The binder covered a surface of a bacterial nucleotidyltransferase domain-containing protein where a helix bearing basic and aromatic side chains runs into a proline-rich loop, with an acidic loop and a strand nearby.

Target sequence: MIVQRIVEAYVPDKIILYGSYAYGMPRPDSDFDLLILKETTEPPRDRRFAVRKAIWPLPTTIPVEPLVVTESELARRLEIGDQYFQEIVSRGRTVYDRQGLARSRRMVRSRRPRLRSRRSASQRP

Starting binder: NIAKKLKLIIFKLYFAIYDVIKKLKGKRKYFIKFQKFVQKNASKIKSGNPKGLIKVIKKLKKLYKKIKKALKKQ

A model of the two together, with the target as the first chain:
Amino acid sequence: MIVQRIVEAYVPDKIILYGSYAYGMPRPDSDFDLLILKETTEPPRDRRFAVRKAIWPLPTTIPVEPLVVTESELARRLEIGDQYFQEIVSRGRTVYDRQGLARSRRMVRSRRPRLRSRRSASQRP
Amino acid sequence: NIAKKLKLIIFKLYFAIYDVIKKLKGKRKYFIKFQKFVQKNASKIKSGNPKGLIKVIKKLKKLYKKIKKALKKQ
């Protein structure tokens, strides 16, 4: 599974599915839009490359569009009122959260991961 | 090492094709065909045999030209 592959190879903190597959009306050719929280000092292009390396050569019938941000970058976007990121955080579906998701096989949708209020939101690398 | 360089070329071609398909109308059917192509050649990509890797590269270059033409037409 794509999410599992990214988790194993890229080791992100959180993955949020957003866009039409999370809360829109997906068409057969809609992208899977993934917001990936990962602490890194790399520029966005290198982050995209790393995610692509993690999923290659895994076949997919639907394109995946990764958006990788740090916690501080996300916090800054929310702080200035960026509606794009506000919608992702409020309406997106958390599909992976390193903090405290039980690994039981329960079919529970989590729309709001529990945040560790302190850990990384206020730090800038 | 020649095999490592050839695998990197395949990786870059794979995502060049992937990025073009994302722009095509009806992209889902193109991704299905591309997925089948990659699966058929997975053992050659994995093997590290330069002869097999070169064959995959040639097929990917052909496919890339074909989908670039399709993008231009729409």

The starting design, a 74-residue minibinder with three helices, met this surface through its first two. Each candidate was made from the current lead, the best design up to that point, and compared with it. All changes were in the binder. The structures and outcomes are model predictions, and none was tested in the laboratory.

## Candidate 1: Y18I + F31L

Y18 in helix 1 lay against target P63 and hydrogen-bonded to the backbone of V64, while F31 in helix 2 rested on target T61 and P63. Replacing both was predicted to be deleterious, and the starting design remained the lead. The model could not place the variant reliably. Smaller aliphatic side chains may have left the area around P63 poorly covered, though neither change was tested alone.

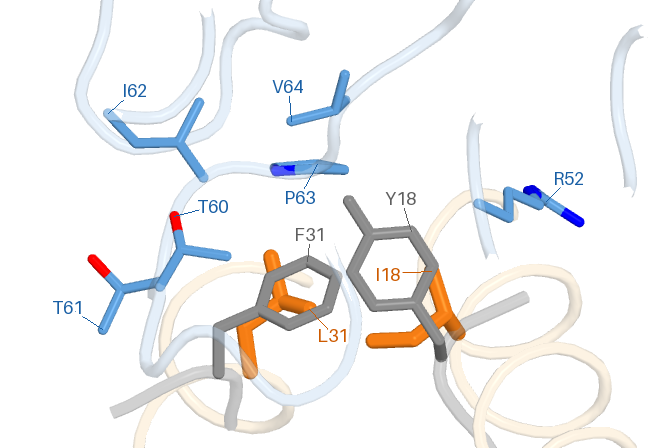
F31L and Y18I near target R52 and T60 to V64, with old side chains in gray, new ones in orange and target residues in blue. In every panel, a dashed line is a polar contact in that particular model; the text goes by what most predictions agree on, which may be fewer bonds.

## Candidate 2: F11L + Y14I + K73N

In helix 1, F11 touched target F49, R52, K53 and W56, and Y14 touched W56. K73 in helix 3 had no lasting contact. The combination was predicted to bind more tightly and became the current lead.

L11 kept F49, K53 and W56, I14 kept W56, and N73 stayed off the target. Binder L8, K12 and F15 gained contact with F49, while I10 and Y18 lost their contacts. Less bulk may have let helix 1 settle toward F49, but no single change can be credited.

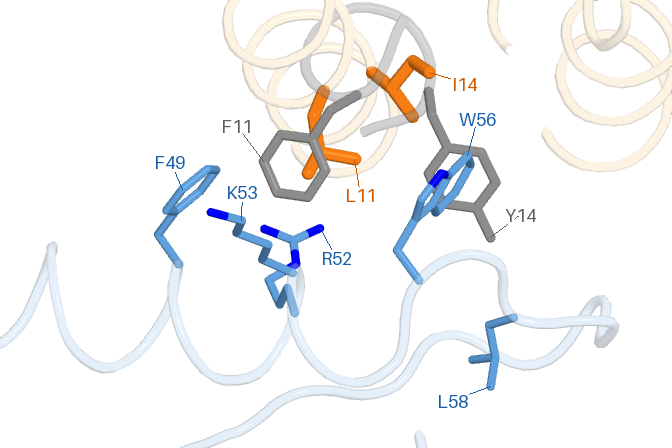
F11L and Y14I beside target F49, R52, K53, W56 and L58.

## Candidate 3: L11I + D19E

L11 sat against target F49, K53 and W56, and D19, also in helix 1, formed salt bridges with target R48 and R52 while lying near the like-charged E65. These conservative substitutions gave a large predicted loss and were dropped. No reliable pose emerged. Isoleucine branches closer to the backbone and glutamate reaches farther, so either could have upset a close fit.

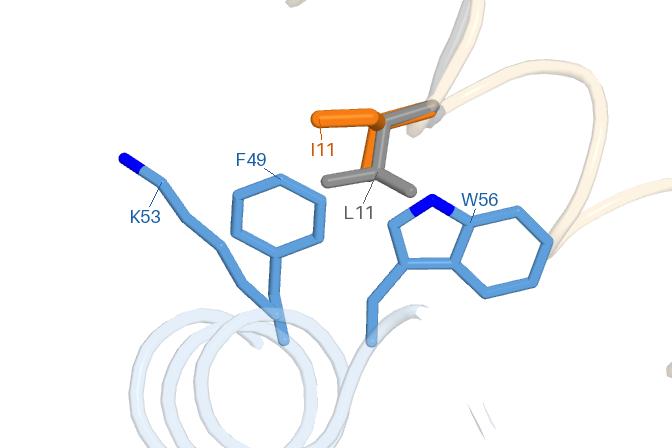
L11I, laid onto the earlier design's pose, with target F49, K53 and W56.

## Candidate 4: A42V

A42 in helix 2 made no consistent contact with the target. With valine there, the design was more likely to bind, by the model, and took over as the current lead. V42 reached target W56 and P57, probably filling a nonpolar space that alanine left open. Binder F31 also gained contact with target T61 and I62, and F15 a backbone hydrogen bond to R52.

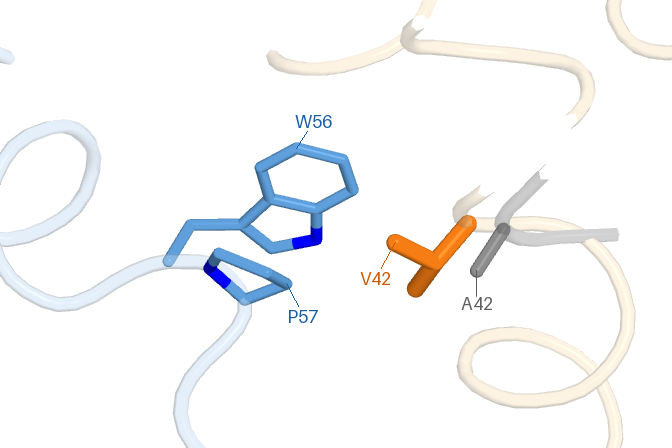
A42V by target W56 and P57, with the old binder laid onto the new pose.

## Candidate 5: K22Y + Q35F + K46L

K22 in helix 1 paired with target E65, close to the like-charged R48. In helix 2, Q35 only grazed target L58, P59 and T60, and K46 leaned on P57. The three changes were predicted to be highly damaging and were not kept. The complex could not be modelled with confidence, so blaming the loss of the E65 salt bridge or the added hydrophobic bulk is conjecture.

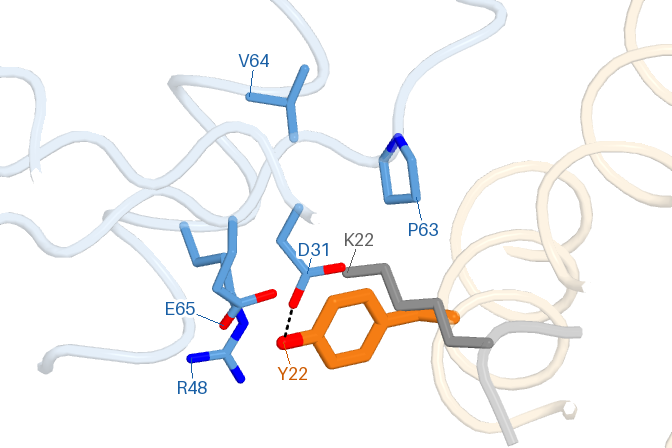
K22Y among target D31, R48, P63, V64 and E65.

## Candidate 6: K27R

K27 in helix 2 lay against target D29 and hydrogen-bonded to its backbone. Arginine was predicted to be beneficial and was carried forward. R27 kept these interactions and added a salt bridge with target D31. Its broad guanidinium group was presumably better able to engage backbone and carboxylate together in this acidic loop.

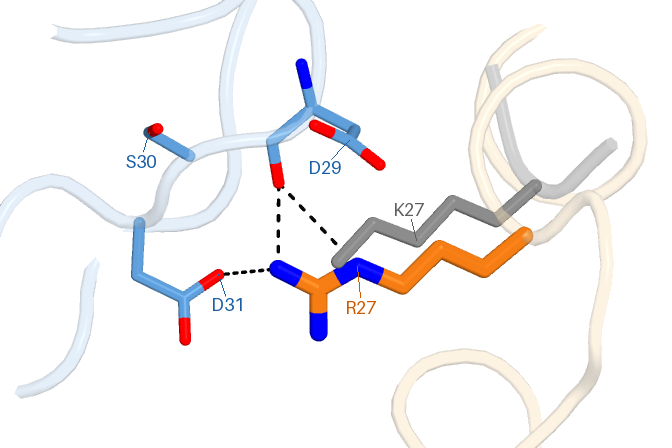
K27R at target D29, S30 and D31.

## Candidate 7: Q39K

Q39 in helix 2 hydrogen-bonded to the backbone of target P57 and rested on P59. The lysine variant was predicted to bind more weakly, so glutamine stayed. K39 held no stable contact, and binder F31 lost target I62, although R27 gained a salt bridge with D29. A charged tip seems to have suited this proline-rich stretch less well than a neutral side chain.

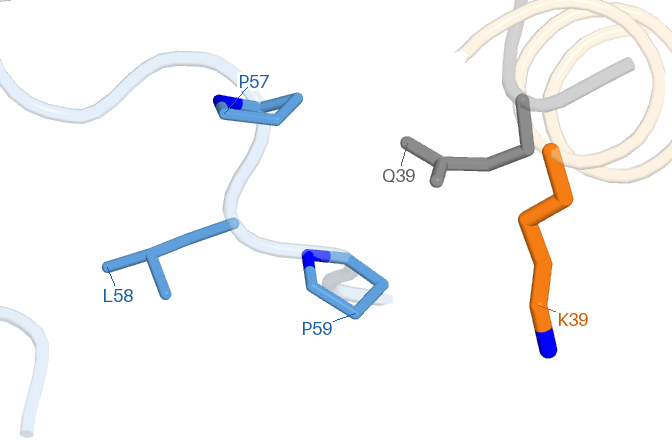
Q39K next to target P57, L58 and P59.

## Candidate 8: V38K + P50I

V38 in helix 2 touched target W56, whereas P50 in helix 3 had no regular partner on the target. The pair brought a predicted gain and became the current lead.

K38 still lay along W56 and also hydrogen-bonded to the backbone of W56 and L58. Lysine can cover a ring with its carbon chain while its amine reaches exposed carbonyls. Binder I32 gained contact with target T61, and Q35 a hydrogen bond to T60. I50 stayed off the target, but removing proline may have steadied helix 3, so the credit cannot be divided.

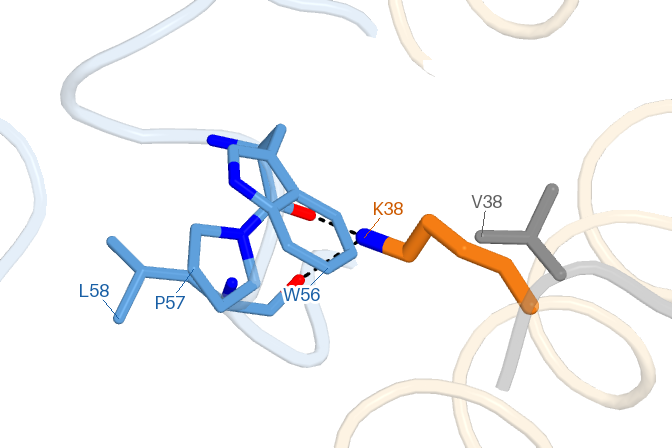
V38K alongside target W56, P57 and L58.

## Candidate 9: K12L + K38H

K12 in helix 1 touched target F49, and K38 lay on W56 while bonding to the backbone of W56 and L58. By the model, this variant was much less likely to bind, and it was discarded. L12 still touched F49, but H38 kept only a hydrogen bond to W56. Binder I14 and F15 also lost W56. Poorer coverage of that ring is a plausible cause, though the changes were not separated.

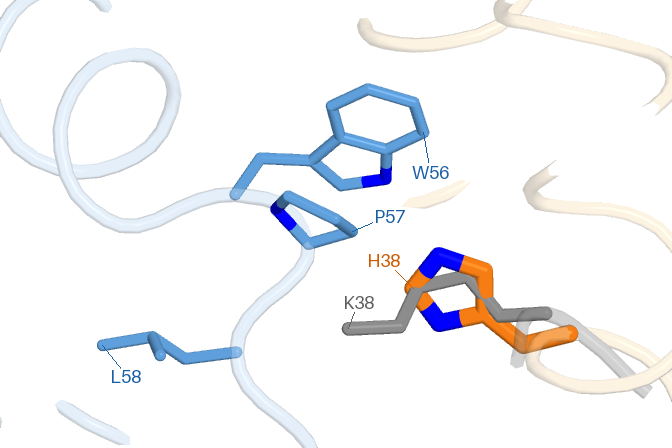
K38H with target W56, P57 and L58.

## Candidate 10: L11E + V42P + K46R

L11 contacted target F49, K53 and W56, while V42 and K46 both covered W56 and P57. A large predicted loss left the current lead in place. E11 formed a salt bridge with K53 but gave up F49, P42 lost steady contact, and R46 merely brushed P57. The new ion pair apparently could not make up for the lost packing, and proline may also have distorted helix 2.

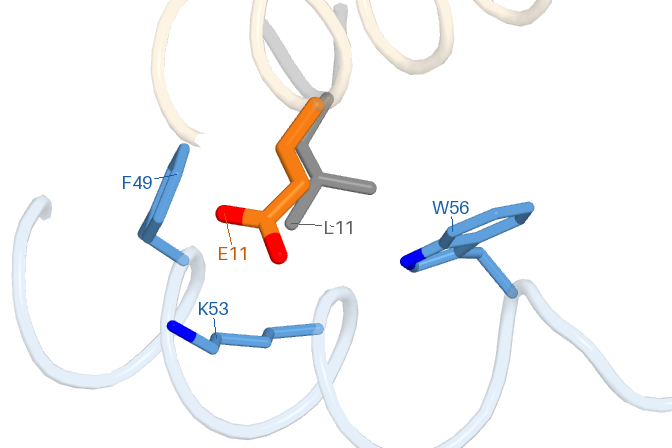
L11E facing target F49, K53 and W56.

## Candidate 11: D19N

D19 formed salt bridges with target R48 and R52. Its neutral counterpart was predicted to be deleterious and was rejected. N19 managed only a hydrogen bond to R52, and binder K22 no longer lay against E65. Since asparagine is nearly the same size as aspartate, the missing negative charge was the likely cause.

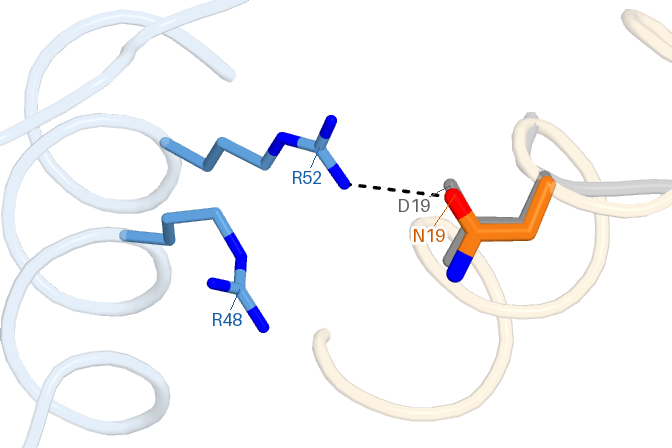
D19N opposite target R48 and R52.

## Candidate 12: F31Y

F31 rested on target T61, I62 and P63. Tyrosine was predicted to be neutral, and the lead kept phenylalanine. Y31 preserved the ring's contacts and added packing and hydrogen bonds with T60. Those bonds may only have repaid the cost of taking the hydroxyl out of water.

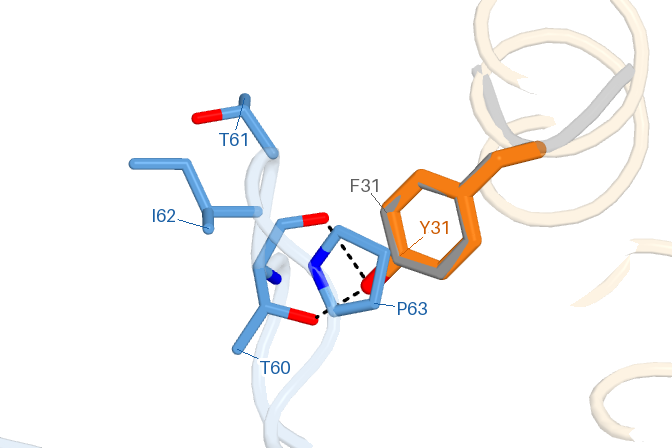
F31Y over target T60, T61, I62 and P63.

## Candidate 13: V42E + I45M

V42 touched target W56 and P57, and I45, further along helix 2, touched W56. The variant was predicted to bind far more weakly and was set aside. M45 still reached W56, but E42 had no stable contact. Binder F31 lost I62, and Q35 its hydrogen bonds to T60. A carboxylate probably suited the nonpolar space at 42 poorly, although methionine may have contributed.

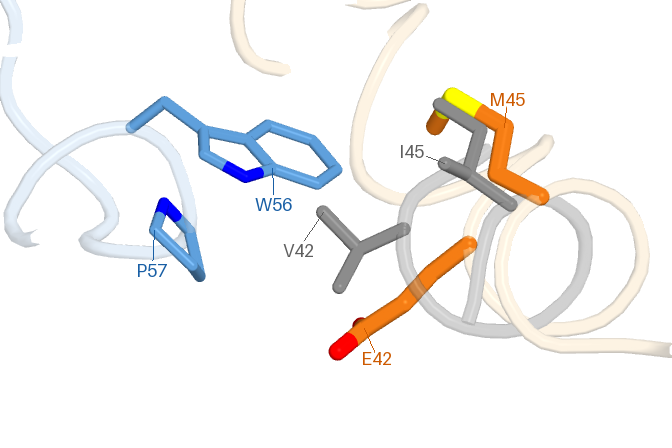
V42E and I45M near target W56 and P57.

## Candidate 14: K12R + Q39M + K46Q

K12 touched target F49, Q39 bonded to the backbone of P57 and lay on P59, and K46 touched W56 and P57. Together the changes were predicted to be tolerated, with no clear advantage, and were not adopted. R12 kept F49, Q46 kept only W56, and M39 spread across P57, L58 and P59. Its broader packing may have offset the lost hydrogen bond.

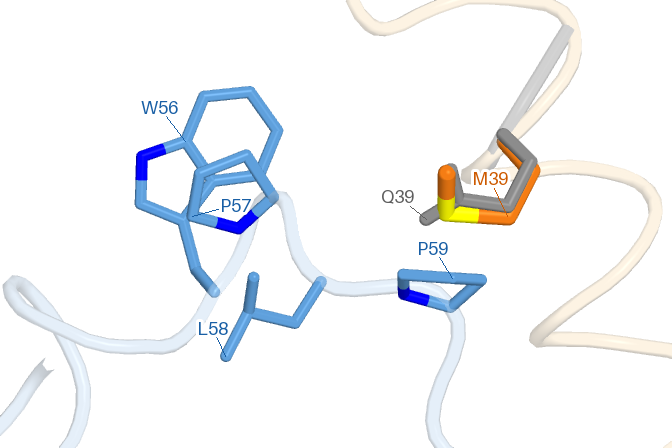
Q39M along target W56, P57, L58 and P59.

## Candidate 15: V42A

V42 lay against target W56 and P57. Returning it to alanine caused a large predicted loss, so valine stayed. A42 no longer held either residue, while binder F15 lost K53, F31 lost I62 and Q35 lost its bond to the T60 backbone. Together with candidate 4, this suggested that filling this small space helped seat the wider interface.

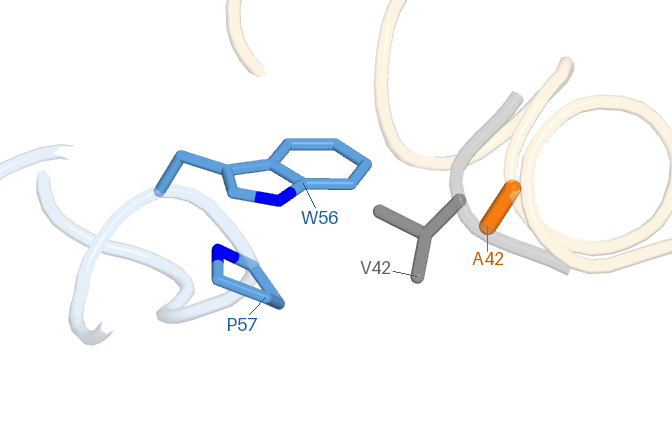
V42A beside target W56 and P57.

## Candidate 16: L11K + D19Y + K38M

L11 touched target F49, K53 and W56, D19 paired with R48 and R52, and K38 bonded to the backbone of W56 and L58. This combination was predicted to be severely damaging and went no further. The model found no dependable placement. Putting a positive charge near K53, removing the acid and losing the lysine amine could each have contributed.

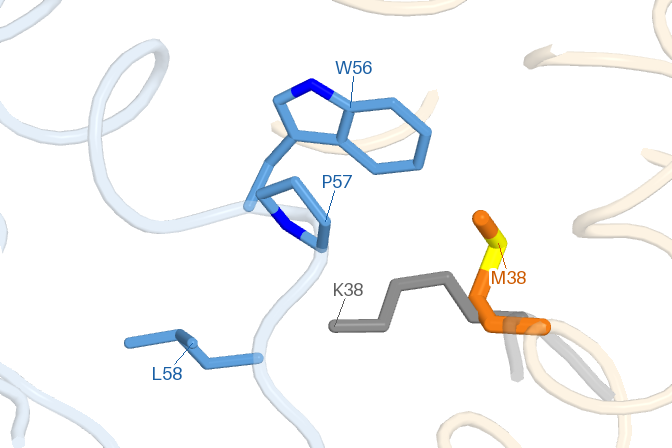
K38M, laid onto the earlier design's pose, with target W56, P57 and L58.

## Candidate 17: L11F + V42K

L11 met target F49, K53 and W56, and V42 met W56 and P57. With both enlarged, the design was far less likely to bind, by the model, and the current lead stood. F11 and K42 kept those partners, and K42 added a hydrogen bond to the P57 backbone. However, binder I14 and F15 lost W56, and R28 lost its bond to the backbone of target P28. The extra bulk may have displaced neighboring side chains.

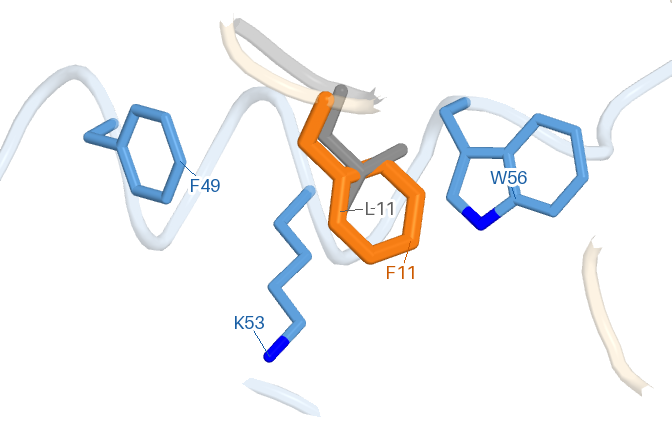
L11F against target F49, K53 and W56.

## Candidate 18: D19P + K22R + K38Q

D19 paired with target R48 and R52, K22 paired with E65, and K38 lay on W56 while bonding to the backbone of W56 and L58. The result was a large predicted loss, and none of the changes was kept. R22 bridged target D31 as well as E65, but binder R27 lost D31. P19 had no lasting contact, and Q38 retained only a hydrogen bond to W56. The lost interactions, and perhaps proline's strain on helix 1, probably outweighed anything R22 offered.

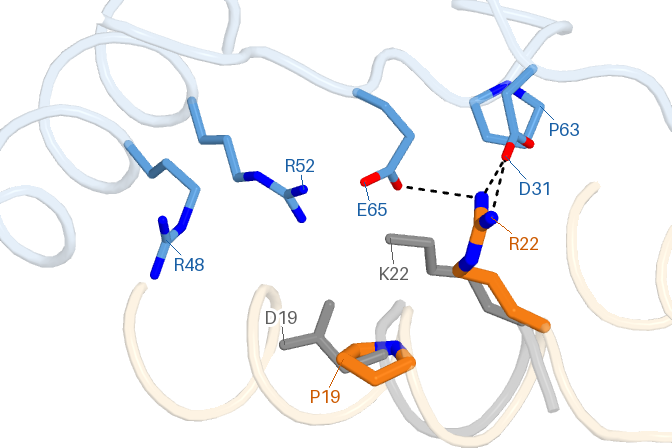
K22R and D19P among target D31, R48, R52, P63 and E65.

## The resulting design

The best design overall was candidate 8, which carried F11L + Y14I + K27R + V38K + A42V + P50I + K73N. Its interface was modelled with confidence, and it was predicted to bind much more tightly than the starting design.

Final binder: NIAKKLKLIILKLIFAIYDVIKKLKGRRKYFIKFQKFKQKNVSKIKSGNIKGLIKVIKKLKKLYKKIKKALKNQ

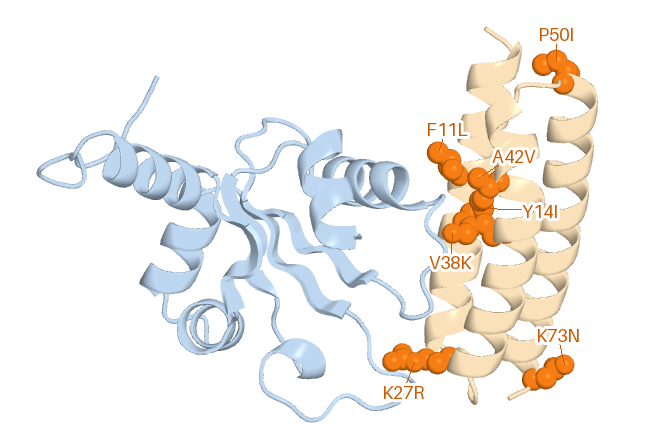
The whole final complex, with the target in pale blue, the binder in pale orange and side chains that differ from the start as orange spheres.

## What the target wants

The predictions favored a close nonpolar fit around target W56, supplied by binder L11, I14, F15, V42 and I45, with helix 1 also covering target F49. The evidence was clearest at 42, where valine outperformed alanine in both directions. Leucine at 11 and lysine at 38, which reached the target backbone at W56 and L58, were also in the preferred design, though they were only varied alongside other changes.

Along the proline-rich loop, the model accepted phenylalanine or tyrosine at 31 and preferred glutamine to lysine at 39, where methionine was tolerated in combination. At the charged sites it favored aspartate at 19 for target R48 and R52, and arginine at 27 for target D29 and D31, with K22 remaining paired to target E65.

The predictions argued against neutralizing position 19, shrinking 42 or putting lysine at 39. With less certainty, they also disfavored charged or bulkier residues at 11 and 42, replacements for K38, and proline within the contacting helices. An added hydrogen bond or salt bridge was no assurance of a predicted gain, especially when packing around target F49 or W56 was lost with it.